# Fitting a nanobody to a Chloroflexota nitroreductase

A glutamate projects from a strand of this Chloroflexota nitroreductase, placing a negative charge beside a threonine and an isoleucine. Around this patch lie further acidic side chains and exposed backbone groups, and a 114-residue nanobody is modelled across them.

Target sequence, possibly one domain of the protein: MKEEIERALQTDSLIDITTTGRMTGQSHRIEIAFHYLDQDIYISGMPGRRDWYANLVANPEFTLHLKQSIQADIPAIATPILDEAQRRKVLANIIQKWGRQNELESFVKNSPLVEVQLNIGENTA

Starting nanobody: QVQLVETGGGLVQPGGSLRLSCTASGFTFGTYTVTWYRQAPGKQRELVAVILKFDGSANYTDSVRGRFTISRDNTKNMVYLQMNSLKPEDTAVYYCNVRGSDSWGQGTQVTVSS

The two are predicted to dock like this:
């Protein structure tokens, strides 16, 4: 991973994502918080239905836009985290930042949570 | 330093199948998210498939969805990429990787040609 992207993941708190609409096939760009924990990238939200999550479940390839410390548009894939123990571990850290630790079980049951892998075009050979 | 070794590549006709294997030295795979990438000559490395570190939840790029399956066997400390219905555009060197690794293995060549 390029050094400037790693620094941005460690220092930034907000990104944009461009997803493909589940129903329409059209691009949707929104601002969202991300969480960089133990070198893994997560995106989550409040419990309940979220359009960005439905779009990523249907069309997991998306663009992650770094926009705070640097500007970069990075192809990425999202994978829903479905395992309850892992959902609890990750969401406990996230909701503490939001001051909602008393709602942990609601978040574990109903919150969208994805892990993100970046497709950084580096020559490996 | 973590090292990953890819095996299982080869020459296959269109429509054929191959199973790639990824092994690690110096650590246990089951606690890491593992990603397969591929790189064709003159092209950038592209992501192919991912398996999450816990329950084997997986995802794929559109170009391979429905044809490739990533899986993990924690008892053998192995990750696999089963590739079915191979096409000439799947020809590439395939690499596995984990976050936190600074180096890539040699990869394994997959060639789909009649």

Residues are numbered sequentially along each chain, not by an antibody scheme. All structures and binding outcomes here are computed predictions, not measurements.

The glutamate is target Glu115, which meets binder Thr33 in CDR1 and Leu52 and Lys53 in CDR2. CDR3 lies near target Gln39, while the framework reaches target Gln117 to Glu122. Each candidate mutates the working design, the best so far, and is compared with it.

## Candidate 1: R99P+G100Y

In CDR3, binder Arg99 hydrogen-bonds to target Tyr36 and the Gln39 backbone, while the backbone of binder Gly100 bonds to Gln39. Following R99P+G100Y, the nanobody is predicted to bind more weakly, and the pair is set aside.

Tyr100 rests against target Gln39, but Pro99 only grazes Gln39 and Asp40, and binder Lys53 loses its salt bridge to target Glu115. Proline cannot donate arginine's hydrogen bonds and also restricts the loop, which may contribute.

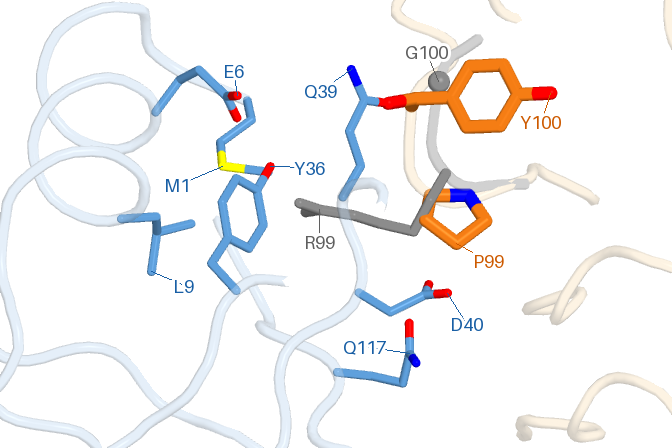
R99P+G100Y near target Tyr36, Gln39 and Asp40, with old side chains gray, new ones orange and target residues blue. Each close-up shows one of several predicted models, with close polar atoms joined by dashes; a bond that most other predictions lack is treated as absent in the text.

## Candidate 2: G56P

Binder Gly56 sits in CDR2 without a stable target contact. Predicted binding with G56P is about equal to that of the working design, so glycine stays.

Pro56 makes no lasting contact either. The loop apparently accepts a stiffer residue here.

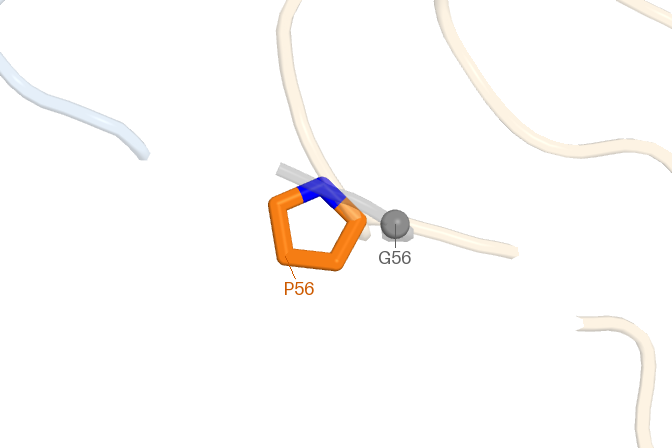
G56P, with no target residue near enough to draw.

## Candidate 3: L52A

Binder Leu52 in CDR2 lies against target Thr79, Ile81 and Glu115. In silico, L52A should lower affinity sharply, and it is not kept.

The nanobody can no longer be placed reliably on the target. Alanine's methyl group is probably too short to cover the nonpolar surface that leucine buries.

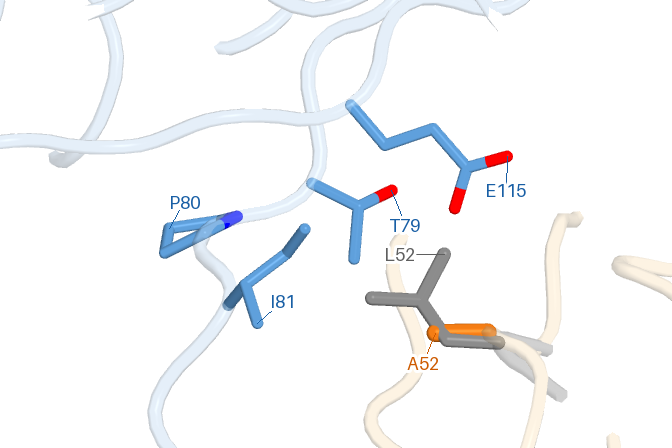
L52A beside target Thr79, Ile81 and Glu115.

## Candidate 4: L52F+G100L

Binder Leu52 covers the target's Thr79, Ile81 and Glu115 patch, and binder Gly100 bonds through its backbone to target Gln39. If L52F+G100L is applied, binding is expected to fall steeply, so neither mutation is retained.

No dependable binding arrangement emerges. A rigid aromatic ring may fit leucine's space poorly, but its effect cannot be separated from the added bulk in CDR3.

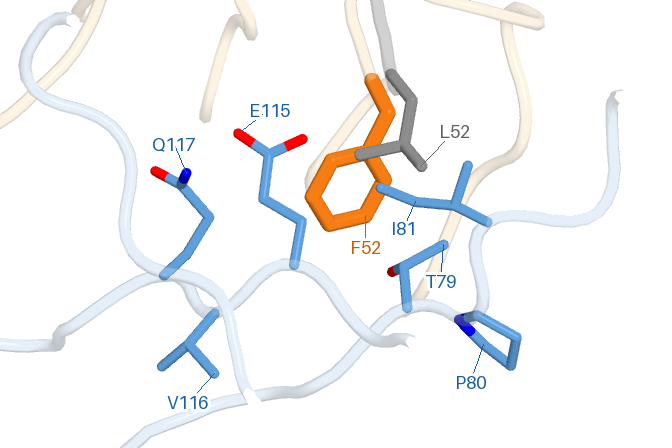
L52F beside target Thr79, Ile81, Glu115 and Gln117.

## Candidate 5: R99Q+G100Q

Binder Arg99 and Gly100 tie CDR3 to target Gln39, with the arginine also reaching Tyr36. In predicted binding, the R99Q+G100Q variant is essentially unchanged, and the working design stands.

Gln99 hydrogen-bonds to the backbone of target Asp38. Gln100 lies against target Gln117 and Leu118 and bonds to the latter's backbone. The new contacts plausibly offset those given up.

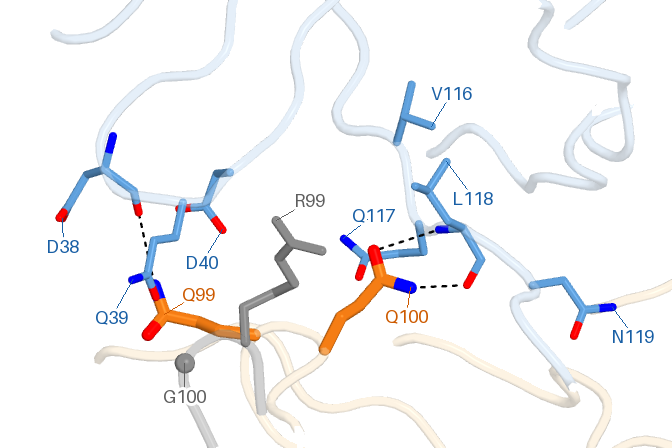
R99Q+G100Q among target Asp38, Gln39, Gln117 and Leu118.

## Candidate 6: N59D

Binder Asn59 in CDR2 sits against target Pro60 and Thr79 and hydrogen-bonds to the Ala78 backbone. Following N59D, the nanobody is predicted to bind far more weakly, so asparagine stays.

The variant's position on the target is uncertain. Aspartate is nearly the same size as asparagine but lacks its side-chain hydrogen-bond donor. It probably forfeits the backbone bond while bringing negative charge to an acidic surface.

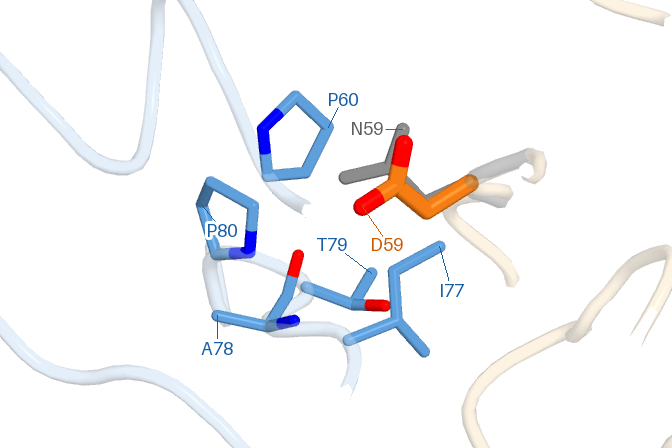
N59D overlaid on the earlier design's pose, near target Pro60, Ala78 and Thr79.

## Candidate 7: V50E+G100E

Binder Val50 in CDR2 touches target Gln117, and the binder's Gly100 backbone bonds to target Gln39. Computed binding with V50E+G100E is far poorer than that of the working design, and the pair is dropped.

There is no reliable complex to inspect. Either glutamate could be repelled by the acidic site, and replacing valine may also bury a charge.

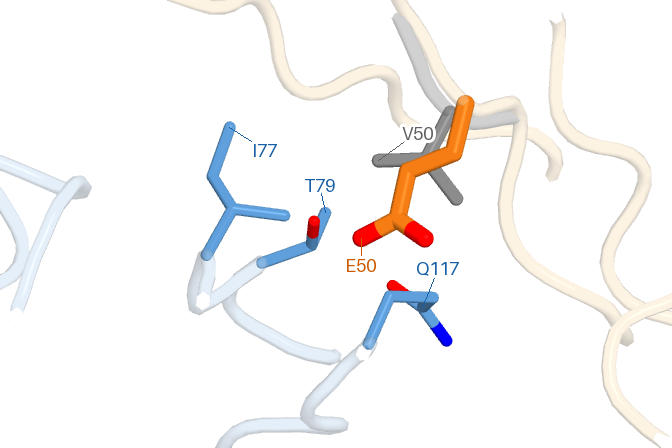
V50E overlaid on the earlier design's pose, near target Ile77, Thr79 and Gln117.

## Candidate 8: L52T+A58Q

In CDR2, binder Leu52 spans target Thr79, Ile81 and Glu115, whereas binder Ala58 only brushes Thr79. In silico, L52T+A58Q should greatly reduce affinity, and it is not adopted.

Thr52 retains only target Thr79, which Gln58 still scarcely reaches. Binder Thr35 gains a hydrogen bond to target Gln117, but binder Lys53 loses its links to target Tyr42 and Glu115. Reduced coverage at position 52 is a likely cause, consistent with L52A.

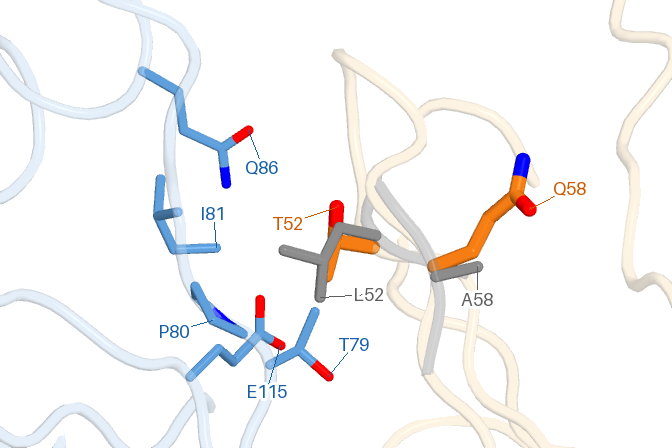
L52T+A58Q near target Thr79, Ile81 and Glu115.

## Candidate 9: V50I

Binder Val50 rests on target Gln117. If V50I adds a carbon to this side chain, predicted binding goes down, so valine remains.

Ile50 reaches target Ile77 as well, and binder Asp62 gains packing against target Glu61. However, binder Tyr37 loses its bond to the target's Leu118 backbone, and binder Lys53 loses its bonds to target Tyr42 and Glu115. The extra bulk may shift the nanobody enough to disturb polar contacts elsewhere.

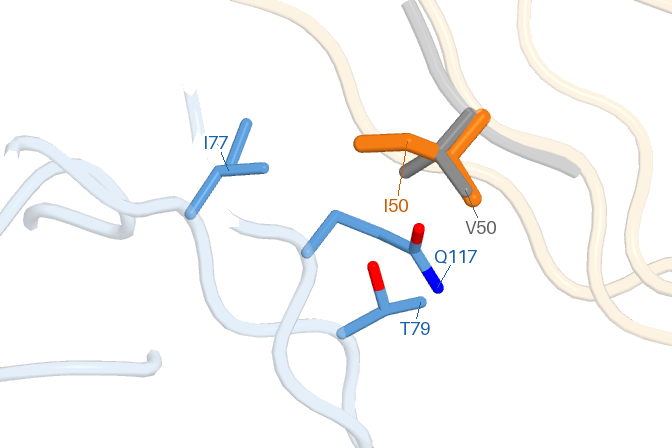
V50I beside target Ile77, Thr79 and Gln117.

## Candidate 10: T33Y+G100L

Binder Thr33 touches and hydrogen-bonds to target Glu115, while binder Gly100 bonds to target Gln39. In predicted binding, the T33Y+G100L variant is severely impaired, and it is discarded.

No trustworthy placement is found. Tyrosine may be too long to put its hydroxyl where threonine's sits. Yet G100L also appears in candidate 4 and could contribute to both losses.

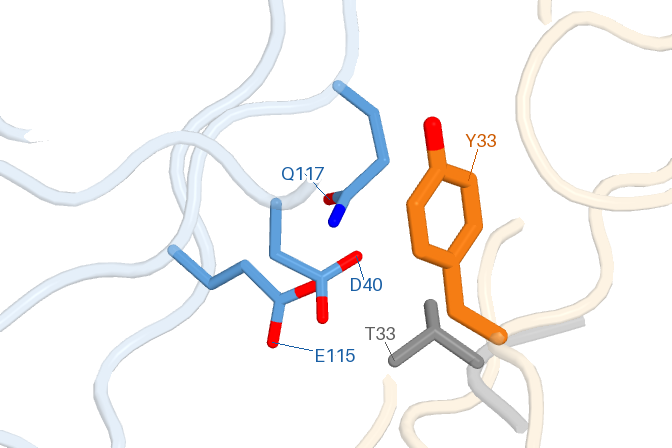
T33Y near target Asp40, Glu115 and Gln117.

## Candidate 11: N59L+R99H

Binder Asn59 bonds to the target's Ala78 backbone, and binder Arg99 to target Tyr36 and Gln39. Following N59L+R99H, the nanobody is expected to bind much more weakly, and neither mutation is kept.

The modelled complex is too uncertain to assign contacts. Leucine's side chain cannot hydrogen-bond, which fits the explanation for N59D, although histidine may share responsibility.

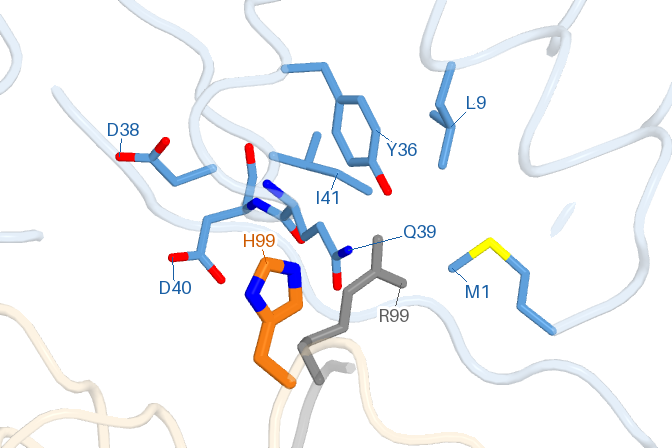
R99H overlaid on the earlier design's pose, near target Tyr36, Gln39 and Asp40.

## Candidate 12: L52M+R99N

Binder Leu52 contacts target Thr79, Ile81 and Glu115, and binder Arg99 reaches target Tyr36 and Gln39. Predicted binding with L52M+R99N falls below that of the working design, which stays in place.

Met52 misses target Ile81, while Asn99 bonds to target Asp40 and Glu115. The framework gains contacts with target Ala76 and Asn119, but binder Tyr37 and Lys53 lose the same bonds as with V50I. The gains apparently do not repay the losses.

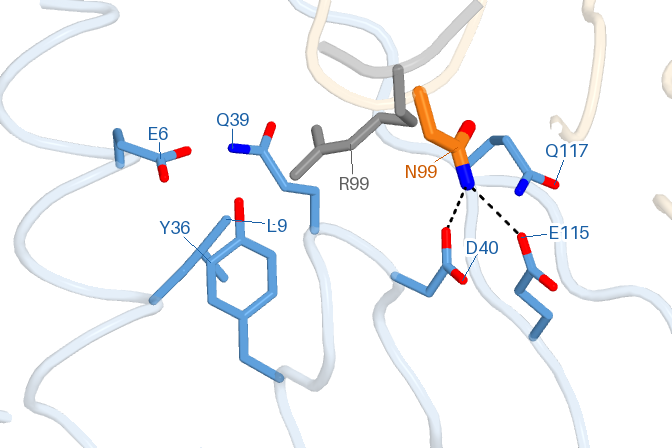
R99N among target Tyr36, Gln39, Asp40 and Glu115.

## Candidate 13: N59Y

Binder Asn59 fits against target Pro60 and Thr79 while bonding to the Ala78 backbone. In silico, N59Y should lower affinity substantially, and it is rejected.

The variant finds no convincing position. Tyrosine can donate a hydrogen bond, but its ring carries the donor much farther out, suggesting that reach matters here as well as polarity.

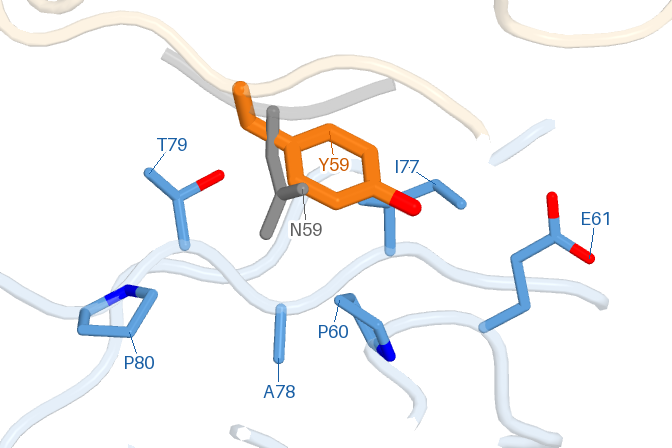
N59Y near target Pro60, Glu61, Ala78 and Thr79.

## Candidate 14: D55T

Binder Asp55 in CDR2 touches target Asp83 and bonds to its backbone, bringing negative charges close together. If D55T is applied, binding is predicted to go up, and the mutation enters the working design.

Thr55 still rests against target Asp83, without the hydrogen bond. Relief of charge repulsion probably outweighs that loss. Binder Lys53 also loses its salt bridge to target Glu115, so that bridge alone is unlikely to explain the earlier setbacks.

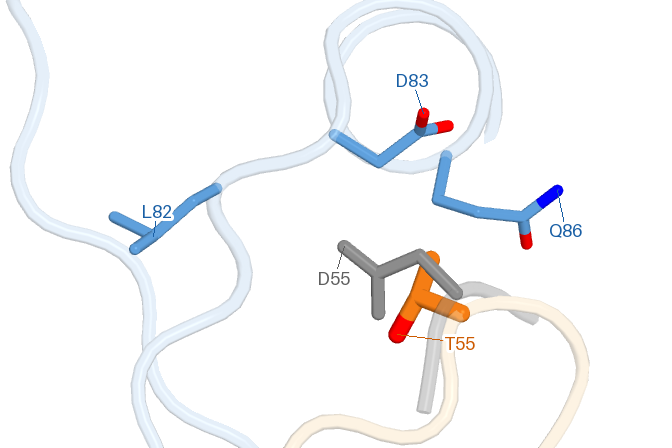
D55T beside target Leu82, Asp83 and Gln86.

## Candidate 15: F29L+G56P

Neither binder Phe29 in CDR1 nor Gly56 in CDR2 contacts the target consistently. In predicted binding, the F29L+G56P variant is improved, and both mutations are carried forward.

Leu29 and Pro56 also lack stable target contacts, so the interface offers no direct explanation, though an effect on loop shape is possible. G56P was neutral in an earlier background, but F29L is untested alone, so the gain belongs to the pair.

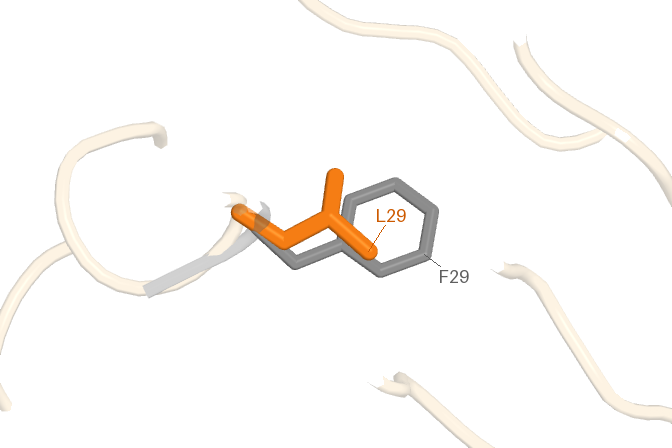
F29L, with no target residue close enough to appear.

## Candidate 16: T35S+G100N

Binder Thr35 in CDR1 grazes target Gln117, and binder Gly100 now only brushes target Gln39. Following T35S+G100N, the nanobody is predicted to bind about as strongly as before, and the pair is not retained.

Ser35 remains a marginal contact, while Asn100 bonds to the target's Leu118 backbone. Binder Arg99 exchanges its bonds to target Tyr36 and the Gln39 backbone for a bond to the Gln39 side chain. These changes seem to balance.

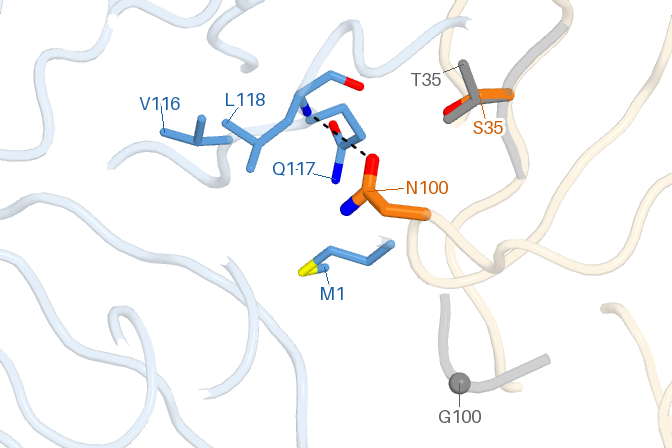
T35S+G100N near target Met1, Gln117 and Leu118, with the old binder overlaid on the new pose.

## Candidate 17: G100H

Binder Gly100 has no side chain and makes only slight contact with target Gln39. Predicted binding with G100H exceeds that of the working design, and histidine is adopted.

His100 lies against target Met1, Gln117 and Leu118 and hydrogen-bonds to the Leu118 backbone, while its own backbone bonds to that of Met1. Binder Arg99 gives up its bonds to target Tyr36 and Gln39. Glutamine and asparagine also reach Leu118 in paired mutations without a net gain, so histidine's advantage may lie in its ring packing and its engagement of Met1.

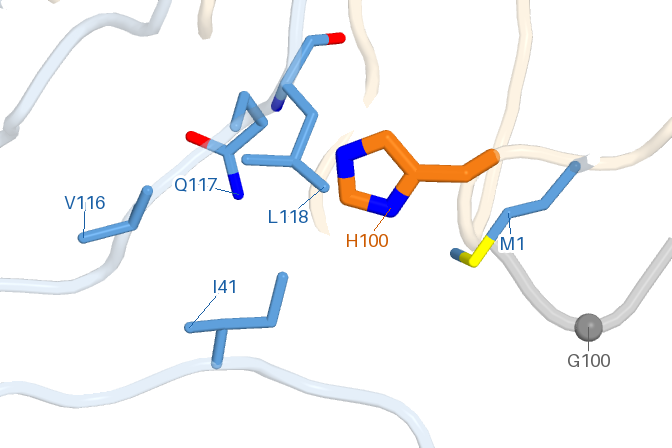
G100H near target Met1, Gln117 and Leu118, with the old binder overlaid on the new pose.

## Candidate 18: R99H

Binder Arg99 now simply leans on target Gln39. In silico, R99H should lower affinity, so arginine stays.

His99 keeps that contact, but neighbouring His100 loses its bond to the target's Leu118 backbone. Arginine may help hold CDR3 in a shape that lets position 100 engage.

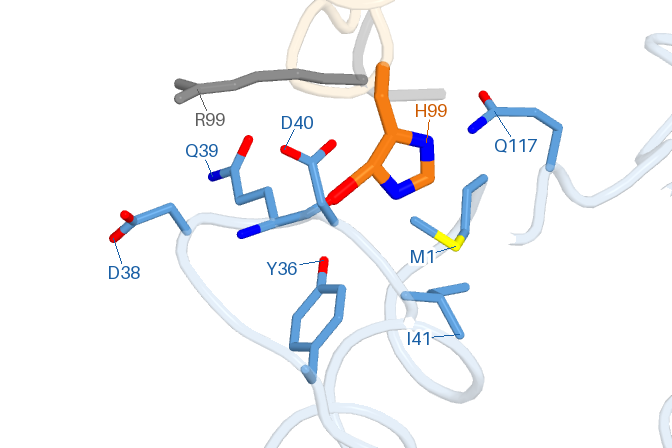
R99H near target Met1, Tyr36, Gln39 and Gln117.

## Candidate 19: N59D

Binder Asn59 now touches target Ile77 as well as Pro60 and Thr79, and still bonds to the Ala78 backbone. If N59D is applied in this background, predicted binding drops sharply, and the mutation is discarded.

As in candidate 6, no reliable complex results. Gains elsewhere apparently cannot compensate for replacing this neutral donor with a carboxylate.

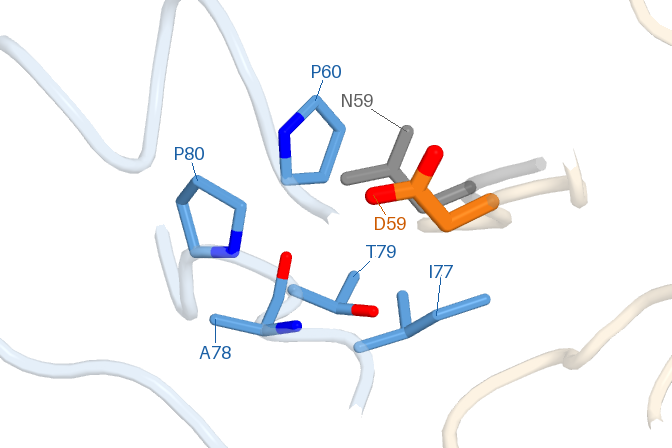
N59D beside target Pro60, Ile77, Ala78 and Thr79.

## The resulting design and what the target favors

The best design is candidate 17, which carries F29L+D55T+G56P+G100H. It is predicted to bind far better than the starting nanobody, and its interface is modelled with confidence.

Final nanobody: QVQLVETGGGLVQPGGSLRLSCTASGFTLGTYTVTWYRQAPGKQRELVAVILKFTPSANYTDSVRGRFTISRDNTKNMVYLQMNSLKPEDTAVYYCNVRHSDSWGQGTQVTVSS

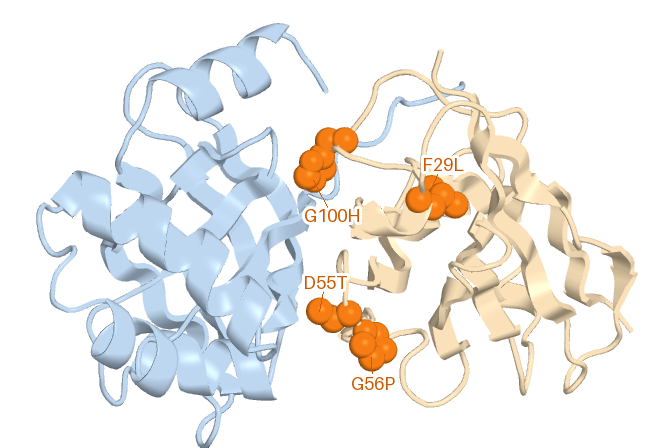
The whole final complex, with the target pale blue, the binder pale orange and side chains that differ from the start as orange spheres.

The predictions favor a closely fitted CDR2. Binder position 52 suits leucine, which covers target Thr79, Ile81 and Glu115. Binder position 59 suits asparagine, a compact neutral donor for the target's Ala78 backbone. Every candidate replacing either fares worse. At binder position 50, valine is preferred even to the slightly larger isoleucine, and at 55, neutral threonine is preferred to an acid facing target Asp83.

In CDR3, the predictions favor histidine at 100, reaching target Met1, Gln117 and Leu118, with arginine beside it at 99. Binder Leu29 and Pro56 help as a pair, for reasons the contacts do not reveal. The modelled interface also retains binder Thr33 against target Glu115, binder Lys53 against target Asp40 and Tyr42, and framework Tyr37 and Leu47 along target Gln117 to Asn119, although none is tested in isolation.

The predictions argue against adding negative charge to this acidic site, shortening binder Leu52, or enlarging binder positions 50 and 59. They favor new contacts that leave the CDR2 packing and the bonds to the target's Ala78 and Leu118 backbone intact.